A surface that mixes carboxylates with exposed aliphatic and aromatic groups poses an awkward problem: a binder has to cover the greasy parts without stranding the charges away from water. The site considered here, on a DUF5615 domain-containing protein from Pedobacter, spread such a mixture over helices, loops and a strand.

Target sequence: MNTFTNDWEFWLDENISPIIAKWLMEEINIKCISFHFLKLNKTSDIEVYNLARSKEKVIVISKDSDFPELVAWKGTPPKVIFLKFGNCSNKKFYEKLKSKIYDAMEELIYGDLDIFEINKD

Starting minibinder, 77 residues: MKIDELDDDLLRIIMDMLINDDSRRPNARFYKFRRAGDPYIRYVIVFRDSSGRRYRVVFRAYRDDPDRLRLYDVSRN

Folding the sequences together gives this model.
Amino acid sequence: MNTFTNDWEFWLDENISPIIAKWLMEEINIKCISFHFLKLNKTSDIEVYNLARSKEKVIVISKDSDFPELVAWKGTPPKVIFLKFGNCSNKKFYEKLKSKIYDAMEELIYGDLDIFEINKD
Amino acid sequence: MKIDELDDDLLRIIMDMLINDDSRRPNARFYKFRRAGDPYIRYVIVFRDSSGRRYRVVFRAYRDDPDRLRLYDVSRN
């Protein structure tokens, strides 16, 4: 793990392919947890939020607006990377995320941002 | 979509939250948001009035001049 992510975990919501988590761990060397495998049909956004809040050092990577809305209304931590890429291949998705993730980590972990949004180009 | 009409009590709450940078107030939340590539930070206040109506107020400031906030959007649901 690099010094920016010591003790931080990245939780990928169920709508993000688990391959993205694998690539992030292999190439960026950050701890990722993909909810796609855990409880696809039983884990609600509020349950994920409560787990992330109790752990504190969590960044949730989310593709839909429901989770950022929870954080906005119920508070931070956790912090959020909000992805607005649209439909695209996993490879293209990963390349876009990779291109901005170091900036996102710096702003969320060492800065005082709560939500970092990455749009399609 | 900008509505620049807030009563004095709401404006005071907004100013208190912006100055104190404290998101723990009841019925109000404050968070800082940036879109990748934007030269500014968005300061977002979400709160409910006494009737339960939700408001979302957004200010923007350039990163090199963070104290110069400009009202960007007000929305109501």
């Amino acid at each position: 793990m690099n010094t920016f992510t010591n003790d931080w975990e990245f939780w990928l919501d169920e709508n993000i392919s688990p391959i993205i988590a694998k690539w992030l761990m292999e190439e960026i060397n950050i701890k990722c947890i993909s909810f796609h495998f855990l409880k696809l049909n039983k884990t609600s956004d509020i349950e994920v939020y409560n787990l992330a809040r109790s752990k504190e050092k969590v960044i949730v990577i989310s593709k839909d607006s429901d989770f950022p809305e929870l954080v906005a209304w119920k508070g931070t931590p956790p912090k959020v990377i909000f992805l607005k890429f649209g439909n695209c291949s996993n490879k293209k998705f990963y390349e876009k995320l990779k291109s901005k993730i170091y900036d996102a980590m710096e702003e969320l972990i060492y800065g005082d941002l709560d939500i970092f949004e990455i749009n399609k180009d | 979509m900008k509505i620049d009409e807030l009563d004095d009590d709401l404006l005071r709450i907004i100013m208190d939250m912006l100055i104190n940078d404290d998101s723990r107030r009841p019925n109000a939340r404050f968070y800082k948001f940036r879109r990748a590539g934007d030269p500014y930070i968005r300061y977002v206040i979400v709160f409910r009035d006494s009737s339960g109506r939700r408001y979302r107020v957004v200010f923007r400031a350039y990163r090199d001049d963070p104290d110069r906030l400009r009202l960007y959007d007000v929305s109501r649901n």

Every structure and every effect on binding came from a prediction model, and none was measured. Each trial made one or more changes to the baseline, the best binder up to that point, and was compared with it.

Trial 1 made D21→L, and the variant was predicted to bind about as well as the baseline. Neither aspartate nor leucine kept up a contact with the target from this loop position, which may be why removing the charge mattered little. The starting design remained the baseline.

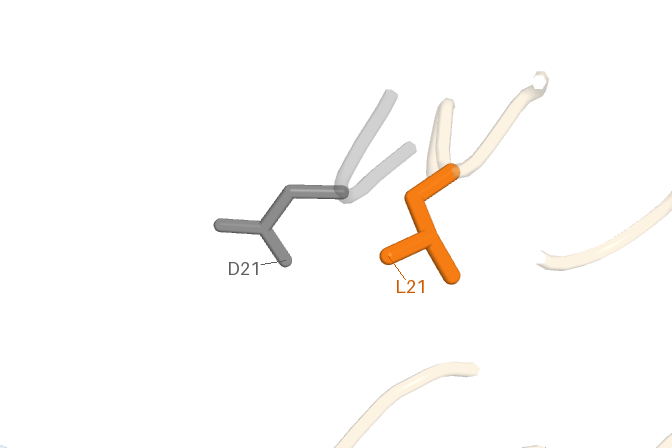
D21→L, with the old binder laid onto the new pose, the old side chain gray and the new one orange; target residues, blue in close-ups, are too distant to appear. Each close-up shows one of several predicted models, with close polar atoms joined by dashes; the discussion ignores those that don't recur across predictions.

Following R29→M/K32→I/R63→K in trial 2, the complex showed impaired predicted binding. Binder R29 had lain against target A72, W73 and K74, while binder K32 and R63 had formed salt bridges with target D112 and E107, respectively. The variant could not be placed reliably, so the loss could not be traced to any one change, and all were dropped.

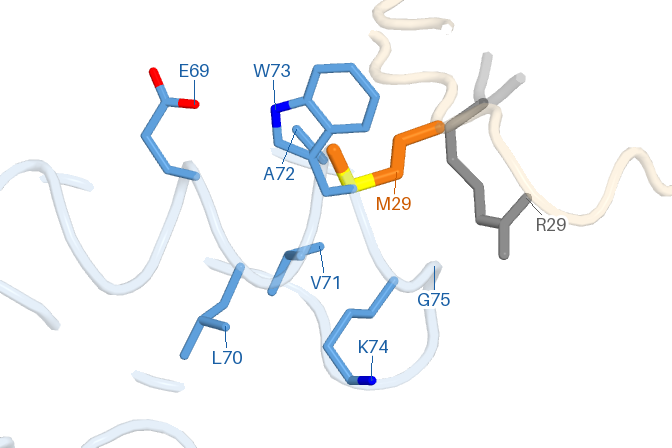
R29→M, laid onto the earlier pose beside target residues E69 to G75.

Under R29→K/F33→L/A36→F in trial 3, the computed affinity moved downward. Binder F33 had rested on target I115 and E117, and binder A36 had fitted against target K100, F116 and I118. A phenyl ring may have crowded the space held by that methyl group, but with the other changes present and no dependable pose, this remained a guess. The baseline stood.

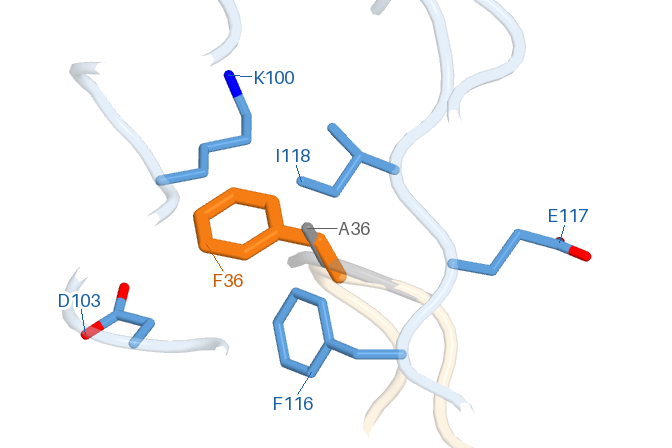
A36→F among target K100, D103, F116, E117 and I118.

Trial 4 introduced D21→H/A36→V/R63→N, and the predicted outcome for binding was a decline. Valine added a branch where the backbone of binder A36 had hydrogen-bonded to target E117, and asparagine removed the charge that had paired with target E107. Either could have hurt, though the binder's position was too uncertain to tell. The set was discarded.

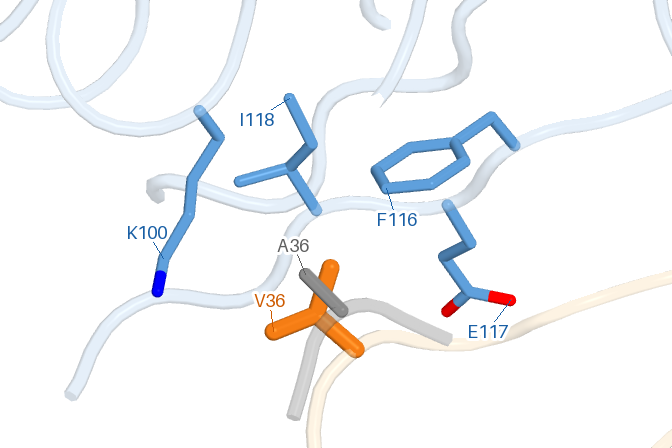
A36→V beside target K100, F116, E117 and I118.

Against the baseline, the F47→V variant of trial 5 was predicted to be the stronger binder. F47, on the binder's second strand, had only grazed target W73, and valine made no lasting contact. Elsewhere, binder R24 gained a hydrogen bond to the backbone of target K74, while binder R29 stopped leaning on that residue. The smaller side chain may have let the binder settle differently. V47 was carried forward.

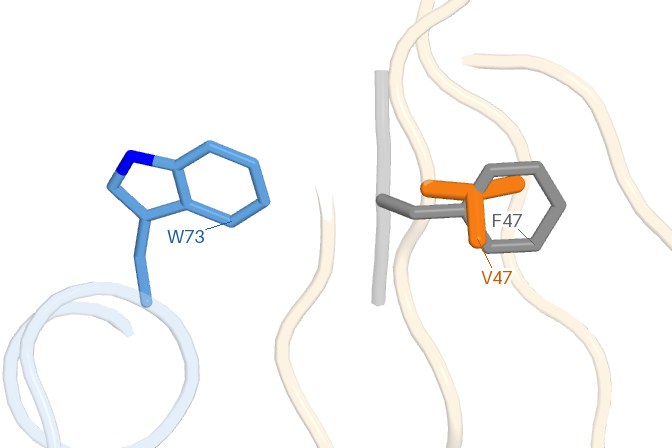
F47→V near target W73.

After K32→I in trial 6, modelled binding was severely impaired. K32, on the binder's first strand, had lain against target D112 and L113, formed a salt bridge with D112, and paired its backbone with target D114 and I115. With isoleucine, no convincing pose remained. Because this change came alone, it suggested that the long, positive side chain was important here, and K32 stayed.

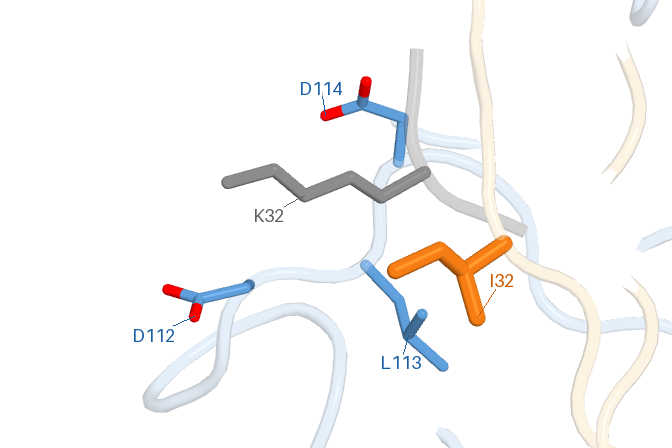
K32→I beside target D112, L113 and D114.

With R63→Y in trial 7, the expected affinity rose. This binder loop position exchanged a salt bridge with target E107 for a hydrogen bond to the same residue. Binder R34 also paired with that glutamate, so a neutral donor may have suited it better than a second positive charge. Y63 joined the baseline.

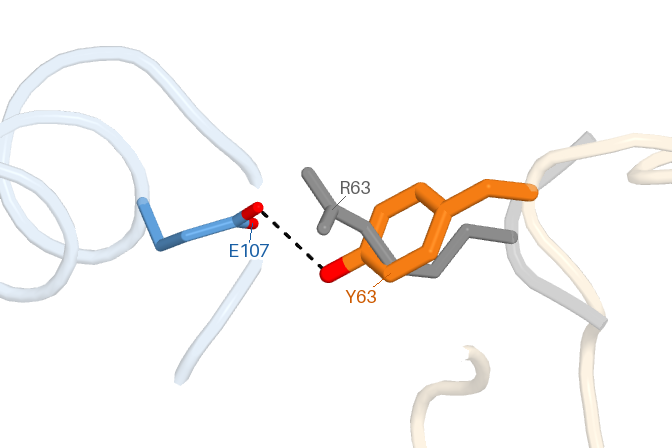
R63→Y with target E107.

Trial 8 applied R24→S/F33→I/R35→P, and the result was a steep decline in predicted binding. Binder R24 had reached the backbone of target K74, binder F33 had covered target I115, and binder R35 had formed a salt bridge with target E117. Proline also tends to distort a strand, but the variant had no trustworthy pose and its changes could not be separated. None was kept.

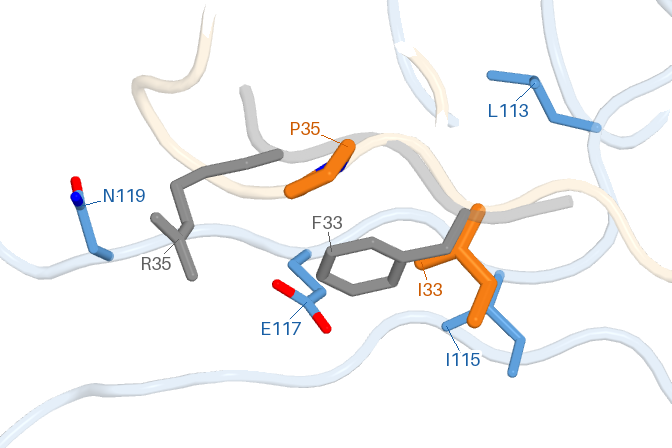
F33→I/R35→P with target L113, I115, E117 and N119.

The K32→Y/R34→S/Y63→N variant of trial 9 was modelled as a far weaker binder than the baseline. It removed the positive charges facing target D112 and E107, along with the tyrosine that had hydrogen-bonded to E107. The model found no clear placement, plausibly because both carboxylates had lost their partners. The baseline was retained.

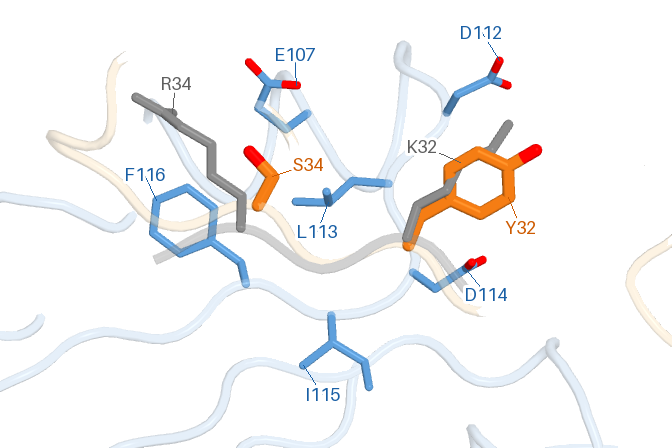
K32→Y/R34→S, laid onto the earlier pose by target E107 and D112 to F116.

Following F30→L in trial 10, the complex showed poorer computed binding. Although position 30 lay in the binder's first strand, neither side chain held a contact with the target. The contacts did not explain the result, and the baseline stayed as it was.

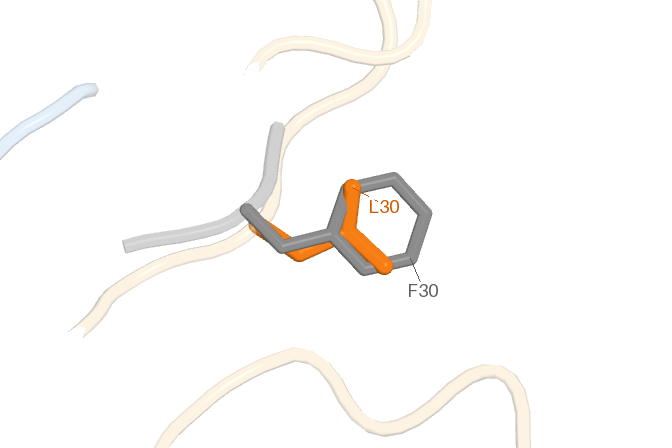
F30→L, with no target residue near enough to draw.

Under Y31→K/F33→N/R35→H in trial 11, predicted affinity fell sharply. The rings of binder Y31 and F33 had both met target I115, with Y31 also touching target A72. Polar replacements probably covered this greasy patch poorly, and histidine would be a less reliable partner than arginine for target E117. No firm pose emerged to test either idea, and the set was dropped.

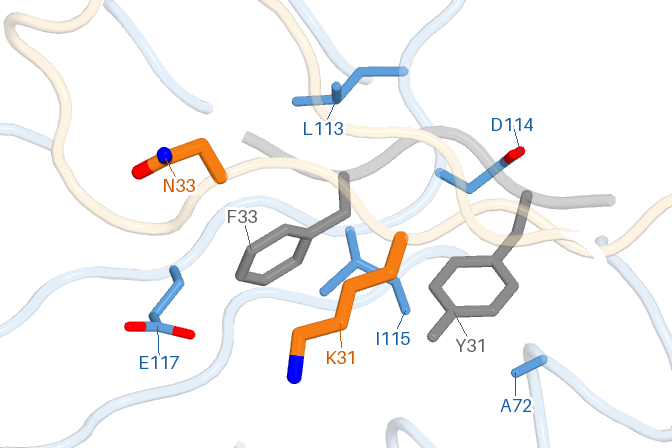
Y31→K/F33→N, laid onto the earlier pose near target A72, L113, D114, I115 and E117.

Trial 12 made N77→D, and predicted binding was essentially unchanged. The binder's C-terminal residue had no persistent target contact as either an amide or a carboxylate, consistent with the lack of effect. The baseline was left alone.

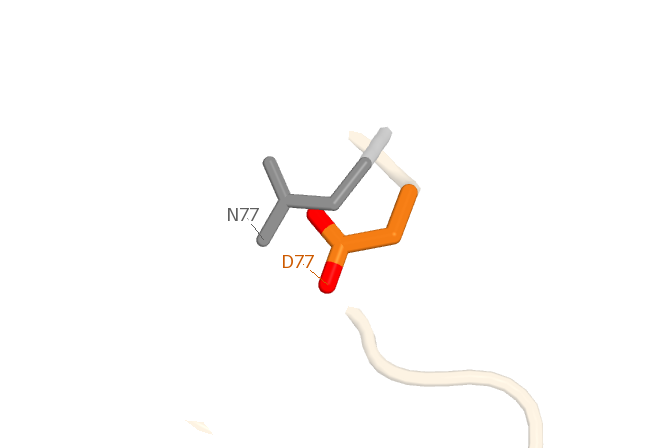
N77→D, with no target residue in drawing range.

Compared with the baseline, the R29→I/F33→T/R35→G variant of trial 13 was predicted to bind more weakly. Binder I29 rested on target A72 and W73 but lacked arginine's hydrogen bond to the W73 backbone. Binder T33 still touched target I115 and made hydrogen bonds to its backbone and to target E117. Binder G35 lost the salt bridge to E117, which binder R42 took up, while binder Y63 let go of target E107. The new contacts apparently did not repay the losses, and the variant was set aside.

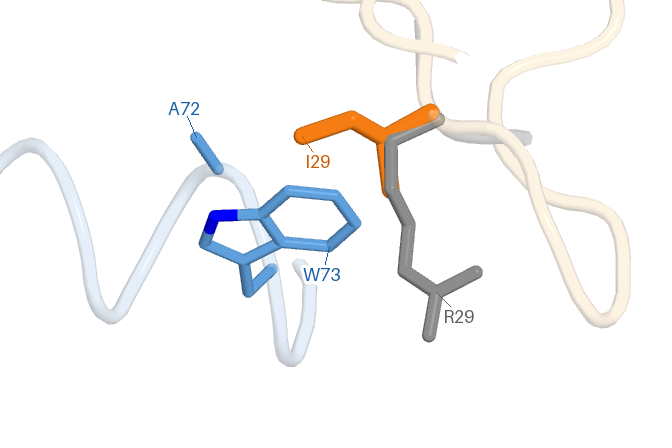
R29→I beside target A72 and W73.

After R34→N in trial 14, the complex was predicted to bind far more weakly. Binder R34 had formed a salt bridge with target E107, lain along target L113, and paired its backbone with target I115 and E117. Asparagine, short and neutral, left the binder without a credible pose. Arginine's reach and charge probably helped hold the strands together, and it was kept.

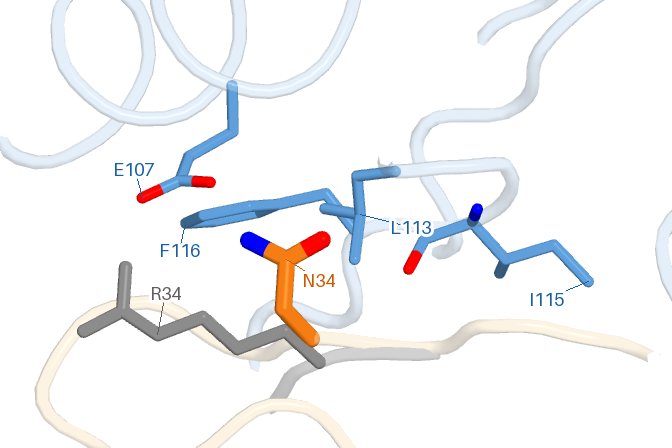
R34→N, laid onto the earlier pose by target E107, L113, I115 and F116.

With Y31→W/F33→D/R34→E in trial 15, the computed affinity dropped steeply. The changes enlarged the ring beside target A72 and put carboxylates where binder F33 and R34 had met target E117 and E107. Charge repulsion was a likely contributor, although the binder could not be positioned with any certainty. The baseline held.

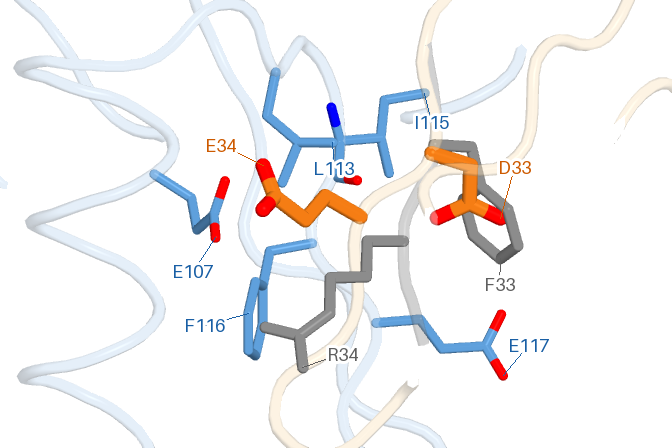
F33→D/R34→E, laid onto the earlier pose near target E107, L113, I115, F116 and E117.

Trial 16 introduced Y31→L/R35→N/A36→M, and the outcome was a large decline in modelled binding. The binder gave up a ring against target A72 and I115 and a charge against target E117, and gained bulk beside target F116. Any of these might have accounted for the poorly defined pose, and none was carried forward.

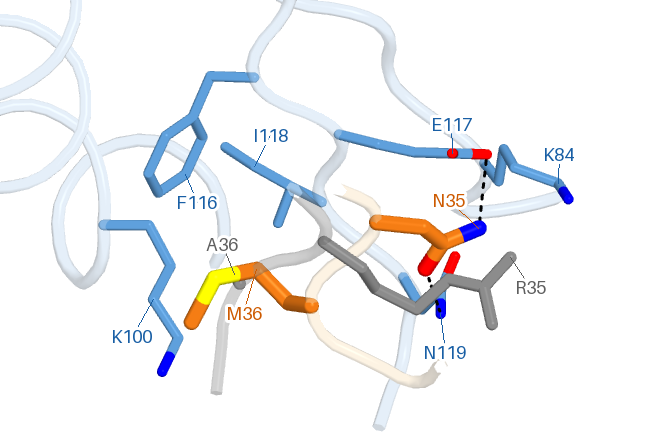
R35→N/A36→M among target K84, K100 and F116 to N119.

The R42→E variant of trial 17 was predicted to be about as good a binder as the baseline. Neither residue at this position in the binder's second strand engaged the target consistently, which may explain why a charge reversal was tolerated. The baseline did not change.

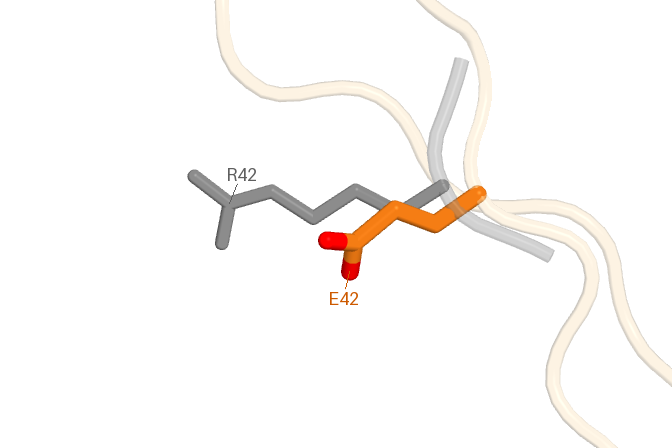
R42→E, with no target residue close enough to show.

Following F30→L/R42→E/N77→D in trial 18, the complex showed improved predicted binding. None of these residues held a target contact before or after, but binder R56 gained a salt bridge with target E69. Individually, F30→L had been unfavorable and the others neutral, so the benefit appeared to belong to the combination, perhaps through a small shift in the binder's sheet. All three entered the baseline.

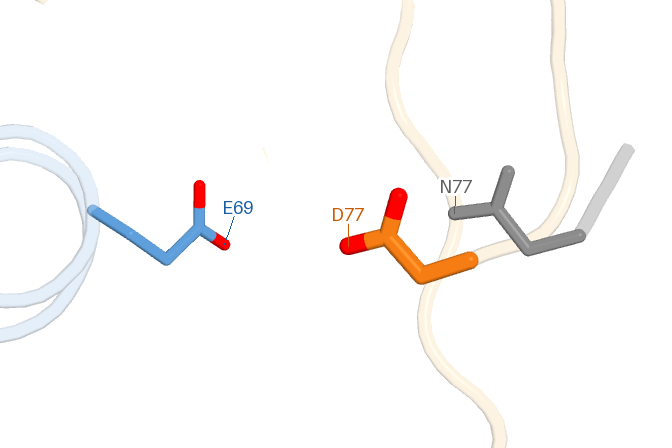
N77→D with target E69.

Under N27→T in trial 19, the expected affinity moved upward. In this binder loop, asparagine had just brushed target W73, and threonine had no regular target contact. Nearby, binder R29 gained a hydrogen bond to the backbone of target K74, suggesting an indirect effect through the shape of the loop. T27 was kept.

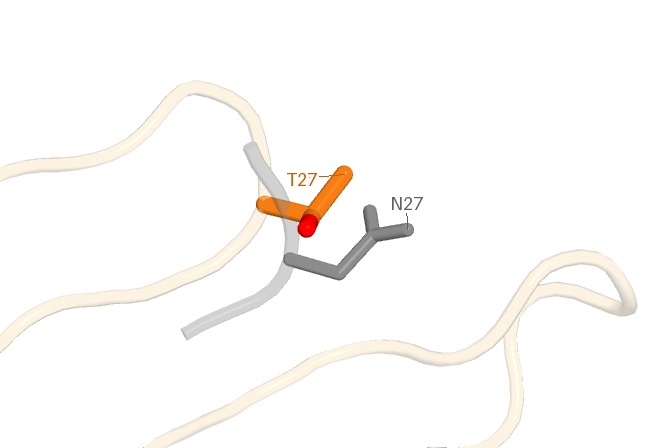
N27→T, with no target residue near enough to appear.

The best design overall carried N27→T/F30→L/R42→E/F47→V/R63→Y/N77→D. Its interface was modelled with confidence, and its predicted binding was far better than that of the start.

Final sequence: MKIDELDDDLLRIIMDMLINDDSRRPTARLYKFRRAGDPYIEYVIVVRDSSGRRYRVVFRAYYDDPDRLRLYDVSRD

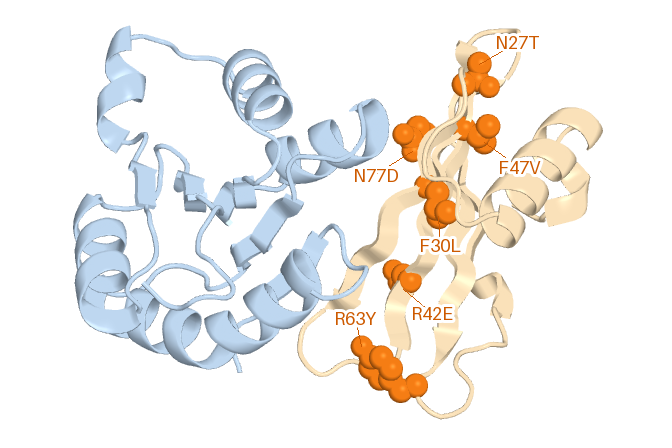
The whole final complex, with the target pale blue, the binder pale orange, and side chains that differ from the start as orange spheres.

The predictions favored a binder whose residues 31 to 36 ran alongside the target strand, pairing backbones with target D114, I115 and E117. The clearest side-chain needs were long, positive residues at binder positions 32 and 34, facing target D112 and E107. Aromatic rings at binder 31 and 33 over target I115, arginine at binder 35 against target E117, and a small residue at binder 36 beside target F116 also appeared preferred, although these were only varied in groups.

Around that core, the predictions favored tyrosine over arginine at binder 63, though its hydrogen bond to target E107 was absent from the final model. In that model, binder R24 and R29 donated hydrogen bonds to the backbone of target K74, binder V46 and R54 covered target W73, and binder R56 paired with target E69. Binder V47, T27 and the combination of L30, E42 and D77 seemed to help indirectly. The changes to avoid, on these predictions, were removing the positive side chains at binder 32 or 34 and, less certainly, putting acids or proline into the pairing strand, stripping its target-facing rings, or adding bulk at binder 36.